# Swapping residues in a minibinder against a hemerythrin-like protein

The target is a hemerythrin-like domain-containing protein from Planctomycetia.

Target sequence: MSTLSSSKQTTIVNAAFLQEVKDSNYELWATLHELRELVETNETGDSCRKFVLSLEHLRDSLALEFSLEETYGYITGARVLRTDATGDAECTRRQHGALYLQLQEICEQAEEAEYRGTIARDLAELMEAYAAFDSSFLAHEALEARVIDASLGKSIEQFE

Starting binder sequence: SKEEEKKEIERLREEIKELAKKDKKIIKKILEAAVSGELKEFALQFKTNIENILEVVDEIDDIEELKDIIASLAMNLFVLKRFLKQVEKDKAKS

Folding the sequences together gives this model.
Amino acid sequence: MSTLSSSKQTTIVNAAFLQEVKDSNYELWATLHELRELVETNETGDSCRKFVLSLEHLRDSLALEFSLEETYGYITGARVLRTDATGDAECTRRQHGALYLQLQEICEQAEEAEYRGTIARDLAELMEAYAAFDSSFLAHEALEARVIDASLGKSIEQFE
Amino acid sequence: SKEEEKKEIERLREEIKELAKKDKKIIKKILEAAVSGELKEFALQFKTNIENILEVVDEIDDIEELKDIIASLAMNLFVLKRFLKQVEKDKAKS
């Protein structure tokens, strides 16, 4: 079974590469888990500095993850950038920008609060913003996993 | 307003072009300094994707799509700077 290669120029998914990048980016997942723990403890002092450093590390890890996924995991032509994003693969790819910018804004707010000496006061609001990002990121990961599975499994499932 | 929306679109298109220039400058340095074909092929894929964006950027009127492209180029810039550092380390050892 071939992947759908329709008359429209659409995004081609390199599912094996997408899975490999996700499997090898241990720093991303470790940092996500660390941030969840920091949000749950909700303490000040050392936790504030560690929270900001972890946000920055997550942002950098996410930039690496998403940039590699877009460069090698989602193969598109110039005309696809102008078309309606109706496929699950294209919709999933386009979520990367919004997620990255959401995280970057949290990082900037946290860095500003730390610089101004208001980080302890602002921490709860920043952690709430992070929780919203984390929820959106998990939803994105679930959708991307389905895109990967559909690409890998179509030839098997369609003959059962 | 419609006038403010048109100004925003034009501003976002220009920002895309400026970020693409920054990305391409780093790519050029990587290609000039790379000691392996693998790193060159890696950089060339980024260049191709950026050139595809530039071919259509003036035809994109959707503000959210333009912001997505800006984010992609910013993520690329971060990654490309890290690649350049690695290429420069490799060259210094050889």

Every structure and change in binding described here is a prediction, not a measurement.

## E to D at position 41, N to E at position 76

This variant is much less likely to bind, by the model, than the starting design, which remains the baseline. Before the swaps, binder E41 in helix 2 grazes target Y72, and binder N76 in helix 3 hydrogen-bonds to target S67. A longer, charged glutamate may fit poorly beside that serine, but the variant cannot be placed reliably, so the cause stays open.

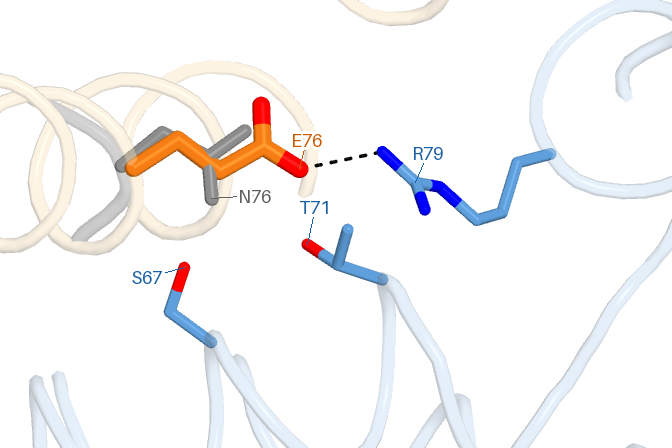
N to E at position 76, with the old side chain gray, the new one orange, and target S67, T71 and R79 blue. Here and below, any dashes link polar atoms that lie close in one sampled model; some don't hold up in repeat predictions, and the text doesn't count them.

## Q to I at position 45, K to H at position 67

These swaps are predicted to be strongly deleterious and are dropped. In the baseline, binder Q45 in helix 2 rests against target T71 and Y72, while binder K67 in helix 3 just reaches target L101. With no trustworthy bound structure for the variant, neither swap can be singled out.

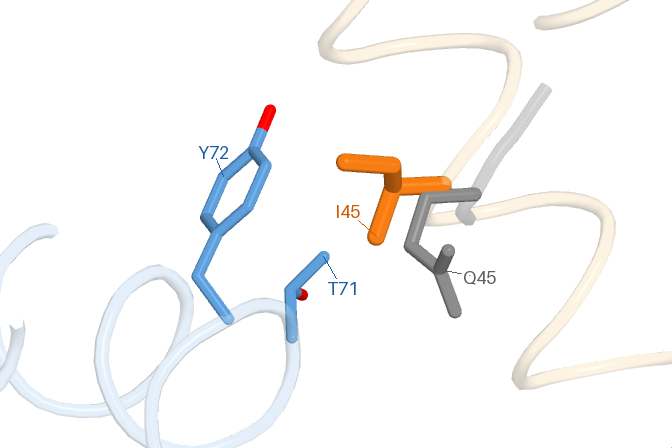
Q to I at position 45, beside target T71 and Y72.

## N to D at position 52, F to V at position 78

The pair is predicted to be neutral, so the baseline stands. Binder position 52, in helix 2, trades packing on target A78 for a faint contact with target R79. In helix 3, the smaller valine still meets target D60 and A63. The binder shifts: its E27 gains a salt bridge to target R82, but its F42 loses a backbone hydrogen bond to target Y72 and its V56 leaves target A78 and L81.

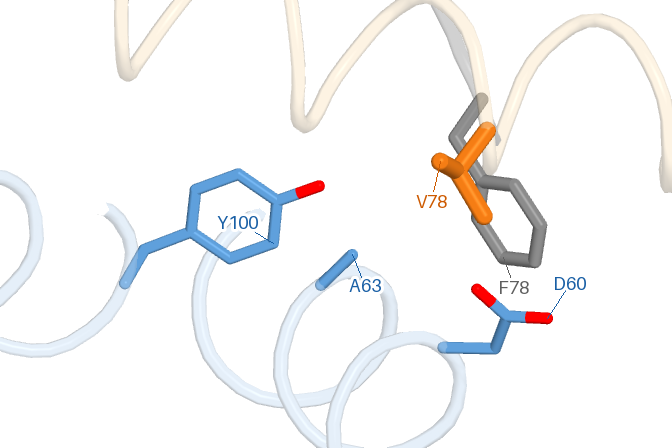
F to V at position 78, with target D60, A63 and Y100.

## I to V at position 50, N to D at position 76

Binding is computed to be about unchanged, and neither swap is kept. Binder position 50, in helix 2, has no lasting target contact with either residue. Binder D76 preserves the hydrogen bond to target S67 and adds a salt bridge to target R79. That gain may be offset as the binder moves, losing contacts between helix 2 and target T71, Y72 and A78.

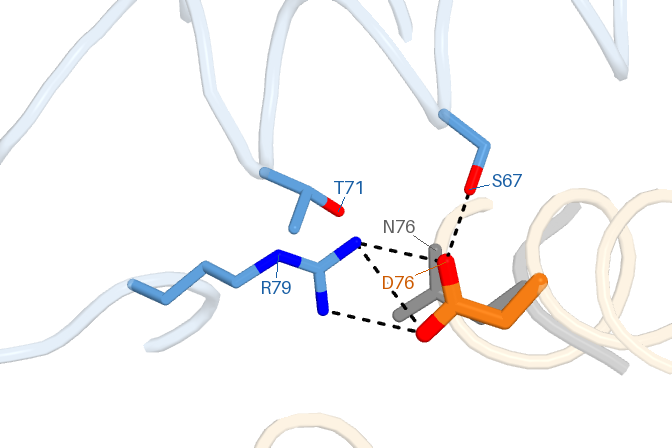
N to D at position 76, near target S67, T71 and R79.

## N to D at position 52

Alone, this swap is computed to be strongly favorable, and the variant becomes the baseline. Where asparagine packs against target A78, aspartate also reaches the target's loop residue G77. A negative charge often suits the start of a helix, which may help here. Binder F42, D68 and F78 gain packing on target T71, R94 and R59, respectively, while binder Q45 loosens from target Y72 and binder F46 from target T71.

The earlier neutral variant carrying D52 differs only by valine at position 78, so losing the phenylalanine ring apparently cancels the benefit.

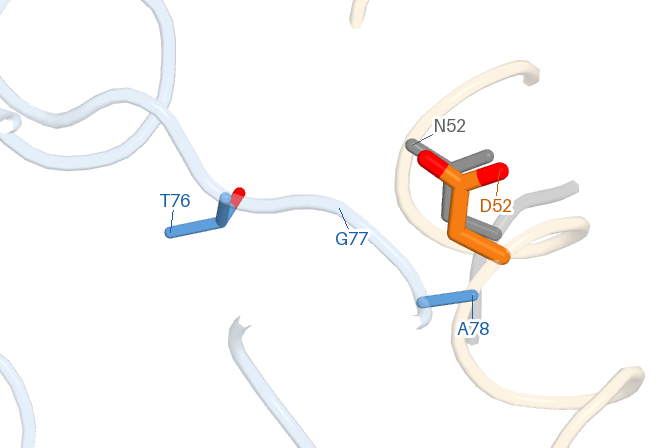
N to D at position 52, beside target T76, G77 and A78.

## E to L at position 41, E to D at position 59

By the model, this variant is far less likely to bind than the new baseline, and it is set aside. Beforehand, binder E41 brushes target Y72, and binder E59, also in helix 2, lies against target R82. A shorter aspartate might struggle to reach that arginine, although no dependable structure is available to check.

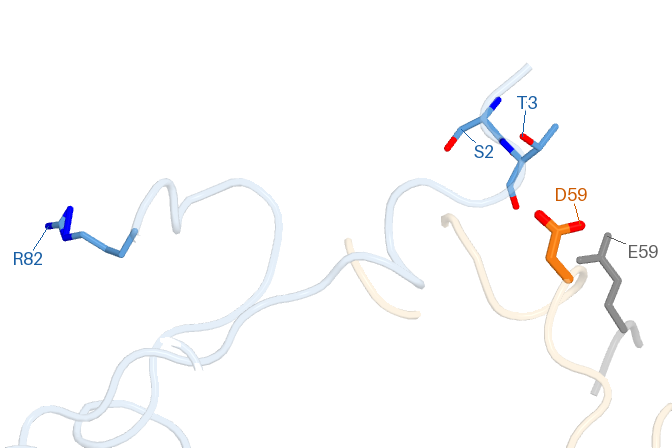
E to D at position 59, with target S2, T3 and R82.

## E to D at position 55, N to D at position 76

Together these swaps are computed to be very unfavorable, and the baseline stays. Shortening binder E55 in helix 2 removes its light touch on target A78. Binder D76 still hydrogen-bonds to target S67, this time without a salt bridge to target R79. The binder shifts and sheds the packing its F42, D68 and F78 gained with D52. Since D76 also appears in a neutral variant, the harm could come from D55 or from the combination of residues.

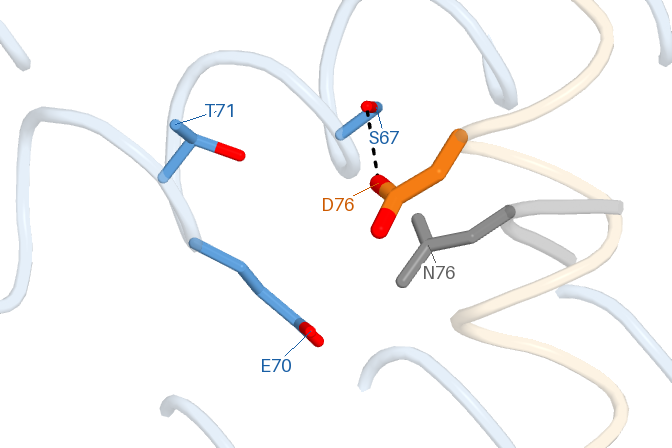
N to D at position 76, next to target S67, E70 and T71.

## E to D at position 55, R to W at position 82

This combination is predicted to be highly deleterious and is discarded. In the baseline, binder E55 skims target A78, and binder R82 in helix 3 forms a salt bridge with target D60, close to the like charge of target R59. Bulky, uncharged tryptophan cannot keep that bridge. This is a plausible cost, but the variant's placement is uncertain and D55 may contribute.

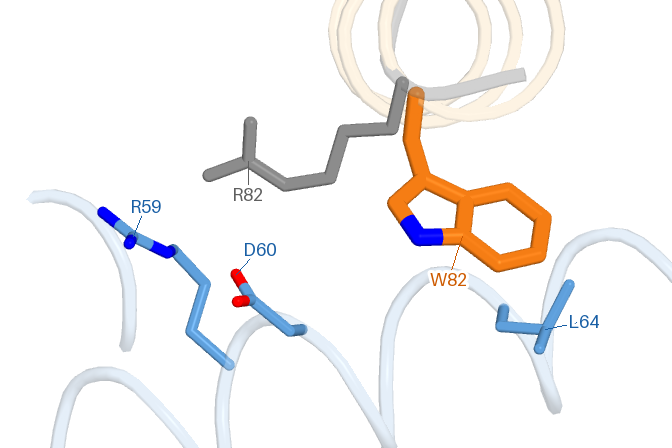
R to W at position 82, overlaid on the baseline's pose, with target R59, D60 and L64.

## F to W at position 46, R to K at position 82

The variant is more likely to bind, by the model, and both swaps join the baseline. In helix 2, binder W46 lightly touches target E70 and T71, where phenylalanine grazes only T71. Binder K82 retains the salt bridge to target D60, without arginine's packing there or its close approach to target R59. Reduced repulsion may explain the gain, though neither swap is tested alone.

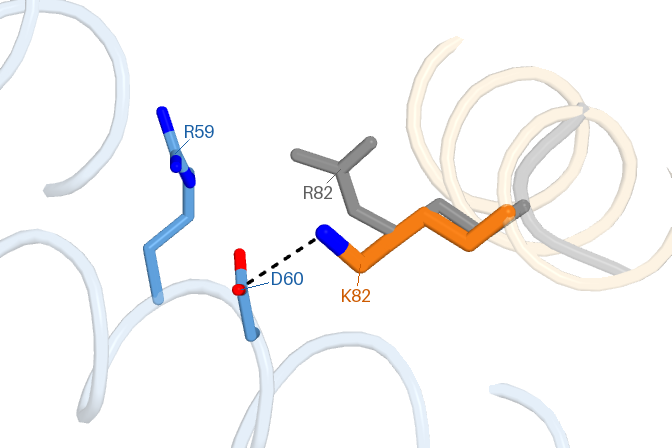
R to K at position 82, beside target R59 and D60.

## Q to R at position 45, V to G at position 79

The computed effect is strongly unfavorable, so neither swap carries forward. Binder R45 keeps glutamine's contact with target T71 and adds Y72. In helix 3, however, binder V79 sits snugly against target A63, L64 and S67, which glycine hardly reaches. The binder also shifts, its W46 gaining contacts with target S67 and T71 as its F42 loses them. Glycine removes nonpolar surface and tends to destabilize helices, and both effects could matter.

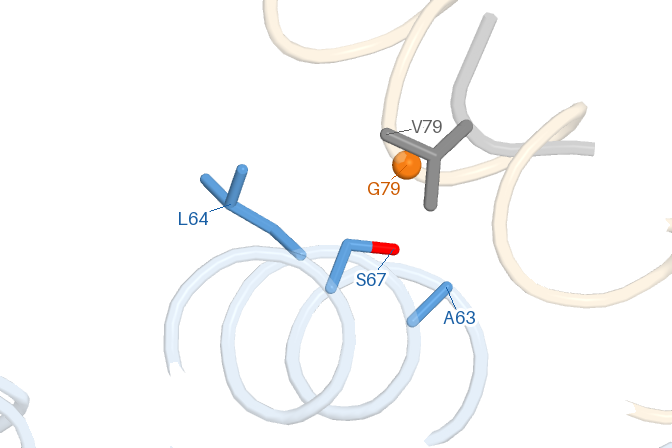
V to G at position 79, facing target A63, L64 and S67.

## E to D at position 65, V to G at position 79

This variant is predicted to be strongly deleterious too, leaving the baseline in place. In helix 3, binder D65 replaces glutamate's packing on target R94 with a salt bridge and also meets target T83. Glycine again makes little contact with target A63, L64 and S67, and binder F42 loses its backbone hydrogen bond to target Y72. Two large setbacks sharing G79 point toward the missing valine.

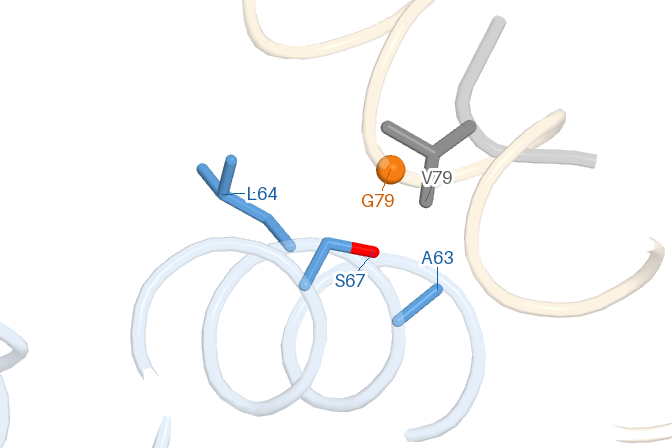
V to G at position 79 in this variant, with target A63, L64 and S67.

## E to Y at position 38, V to F at position 79

By the model, binding becomes much less likely, and the swaps are dropped. Binder position 38, in helix 2, exchanges a glancing contact with target Y72 for one with target L68. Binder F79 packs against target A63 and L64 but no longer S67. Taken with the glycine variants, this suggests a space suited to valine's size, although Y38 could share responsibility.

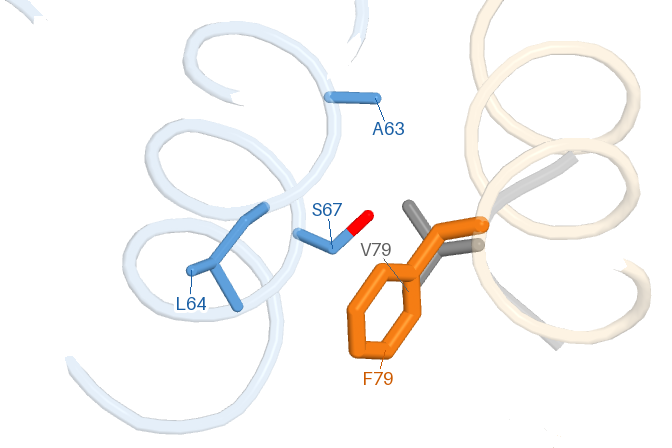
V to F at position 79, near target A63, L64 and S67.

## E to I at position 64, S to R at position 72

These helix 3 swaps are computed to be unfavorable and are not retained. Binder position 64 loses its slight contact with target R94, and neighboring binder E65 stops packing there. Binder R72 replaces serine's hydrogen bond to target E70 with a salt bridge, but also presses against the positively charged target R93. That repulsion may outweigh the new attraction.

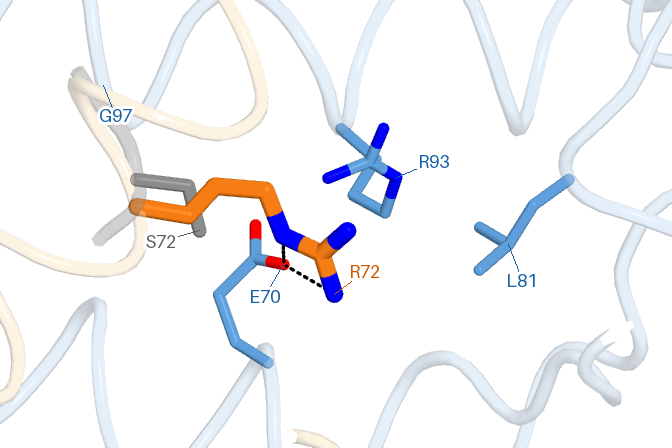
S to R at position 72, among target E70, L81, R93 and G97.

## Q to I at position 45, W to Y at position 46

This pair is predicted to be beneficial and enters the baseline. Binder I45 packs against both target T71 and Y72, whereas glutamine meets only T71. Binder Y46 grazes target T71 and gives up tryptophan's touch on target E70. Farther along helix 2, binder D52 and V56 gain packing across target G77, A78 and L81.

Nonpolar isoleucine plausibly suits the threonine methyl group and tyrosine ring. Yet I45 also appears in a strongly deleterious variant with H67, so its value may depend on the accompanying residues, and Y46 may share the credit.

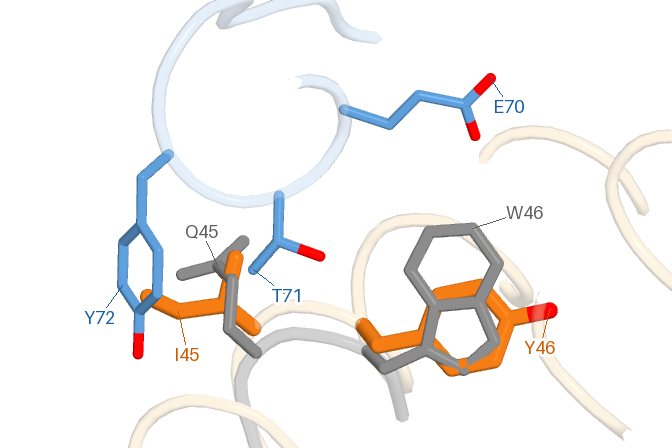
Q to I at position 45 and W to Y at position 46, with target E70, T71 and Y72.

## M to Y at position 75, F to Q at position 78

The model makes this variant far less likely to bind, and the baseline holds. Binder M75 in helix 3 nestles among target A63, F66, H96 and Y100. Tyrosine gains a hydrogen bond to target E70 but loses H96. Binder F78 spreads across target R59, D60, A63 and Y100, while glutamine only brushes Y100. The new hydrogen bond apparently cannot repay the lost packing.

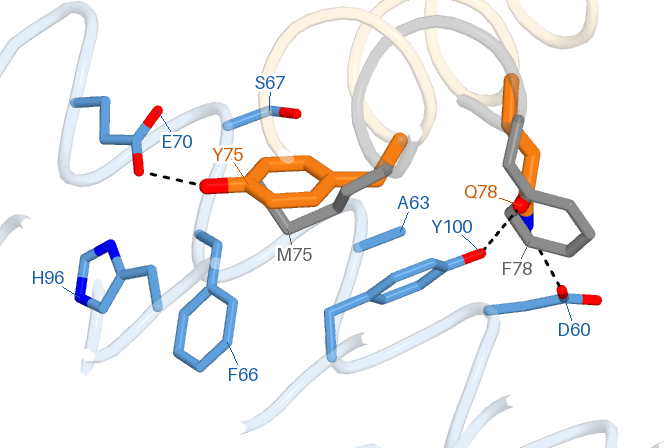
M to Y at position 75 and F to Q at position 78, with target residues including D60, A63, E70, H96 and Y100.

## V to I at position 56, M to Y at position 75

The predicted effect is strongly deleterious, and neither swap is kept. Binder V56 packs against target A78, L81 and R82, but isoleucine, though larger, holds no steady contact. Binder Y75 again trades target H96 for E70, and binder E59 loses its salt bridge to target R82. Flexible methionine may fit better than a rigid ring, though tyrosine is never tested alone.

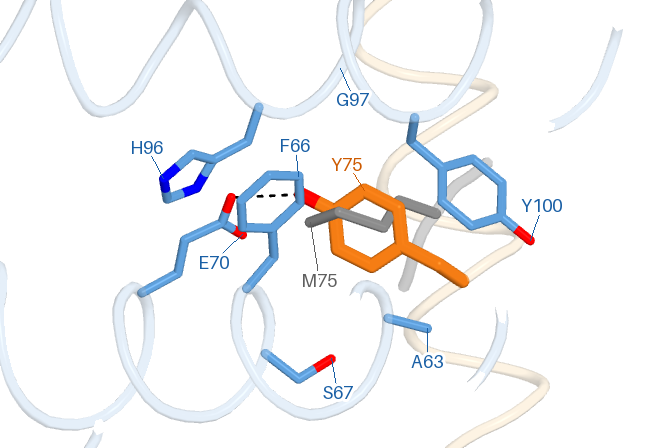
M to Y at position 75, among target residues including F66, E70, H96 and Y100.

## The resulting design

The best design carries Q to I at position 45, F to Y at position 46, N to D at position 52 and R to K at position 82. By the model, it is much more likely to bind than the starting design, and its interface is predicted with confidence.

Final binder sequence: SKEEEKKEIERLREEIKELAKKDKKIIKKILEAAVSGELKEFALIYKTNIEDILEVVDEIDDIEELKDIIASLAMNLFVLKKFLKQVEKDKAKS

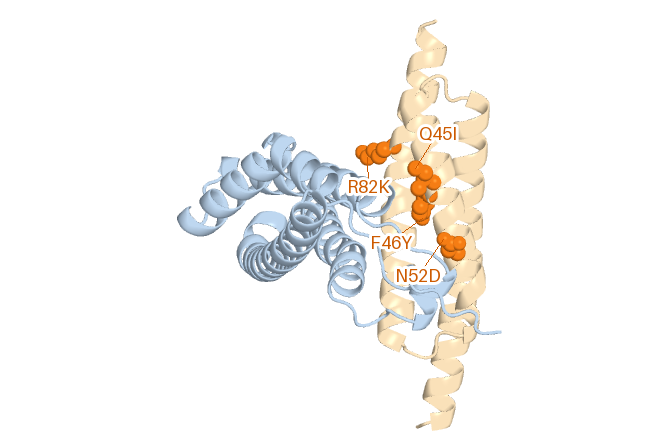
The whole final complex, with the target pale blue, the binder pale orange, and side chains that differ from the start as orange spheres.

## What this target wants from a binder

Along binder helix 2, the predictions favor nonpolar F42 and I45 against target T71 and Y72, and a compact V56 against target A78, L81 and R82. Aspartate at position 52, beside target G77 and A78, has the clearest support.

Along helix 3, they favor a closely fitted nonpolar cluster on the target surface around A63, L64, F66 and Y100: flexible methionine at 75, an aromatic ring at 78 and valine at 79. Small polar binder residues S72 and N76 hydrogen-bond to target E70 and S67. Opposite charges complete the interface, pairing binder E55 and E59 with target R82, binder D68 with target R94, and binder K82 with target D60.

The predictions argue against glycine or phenylalanine at 79, tyrosine at 75, removing the ring at 78 or the charge at 82, and placing arginine beside target R59 or R93. Most of these cautions are inferred from paired swaps. Several variants gain a hydrogen bond or salt bridge with no predicted benefit, so weigh each new contact against the packing lost elsewhere.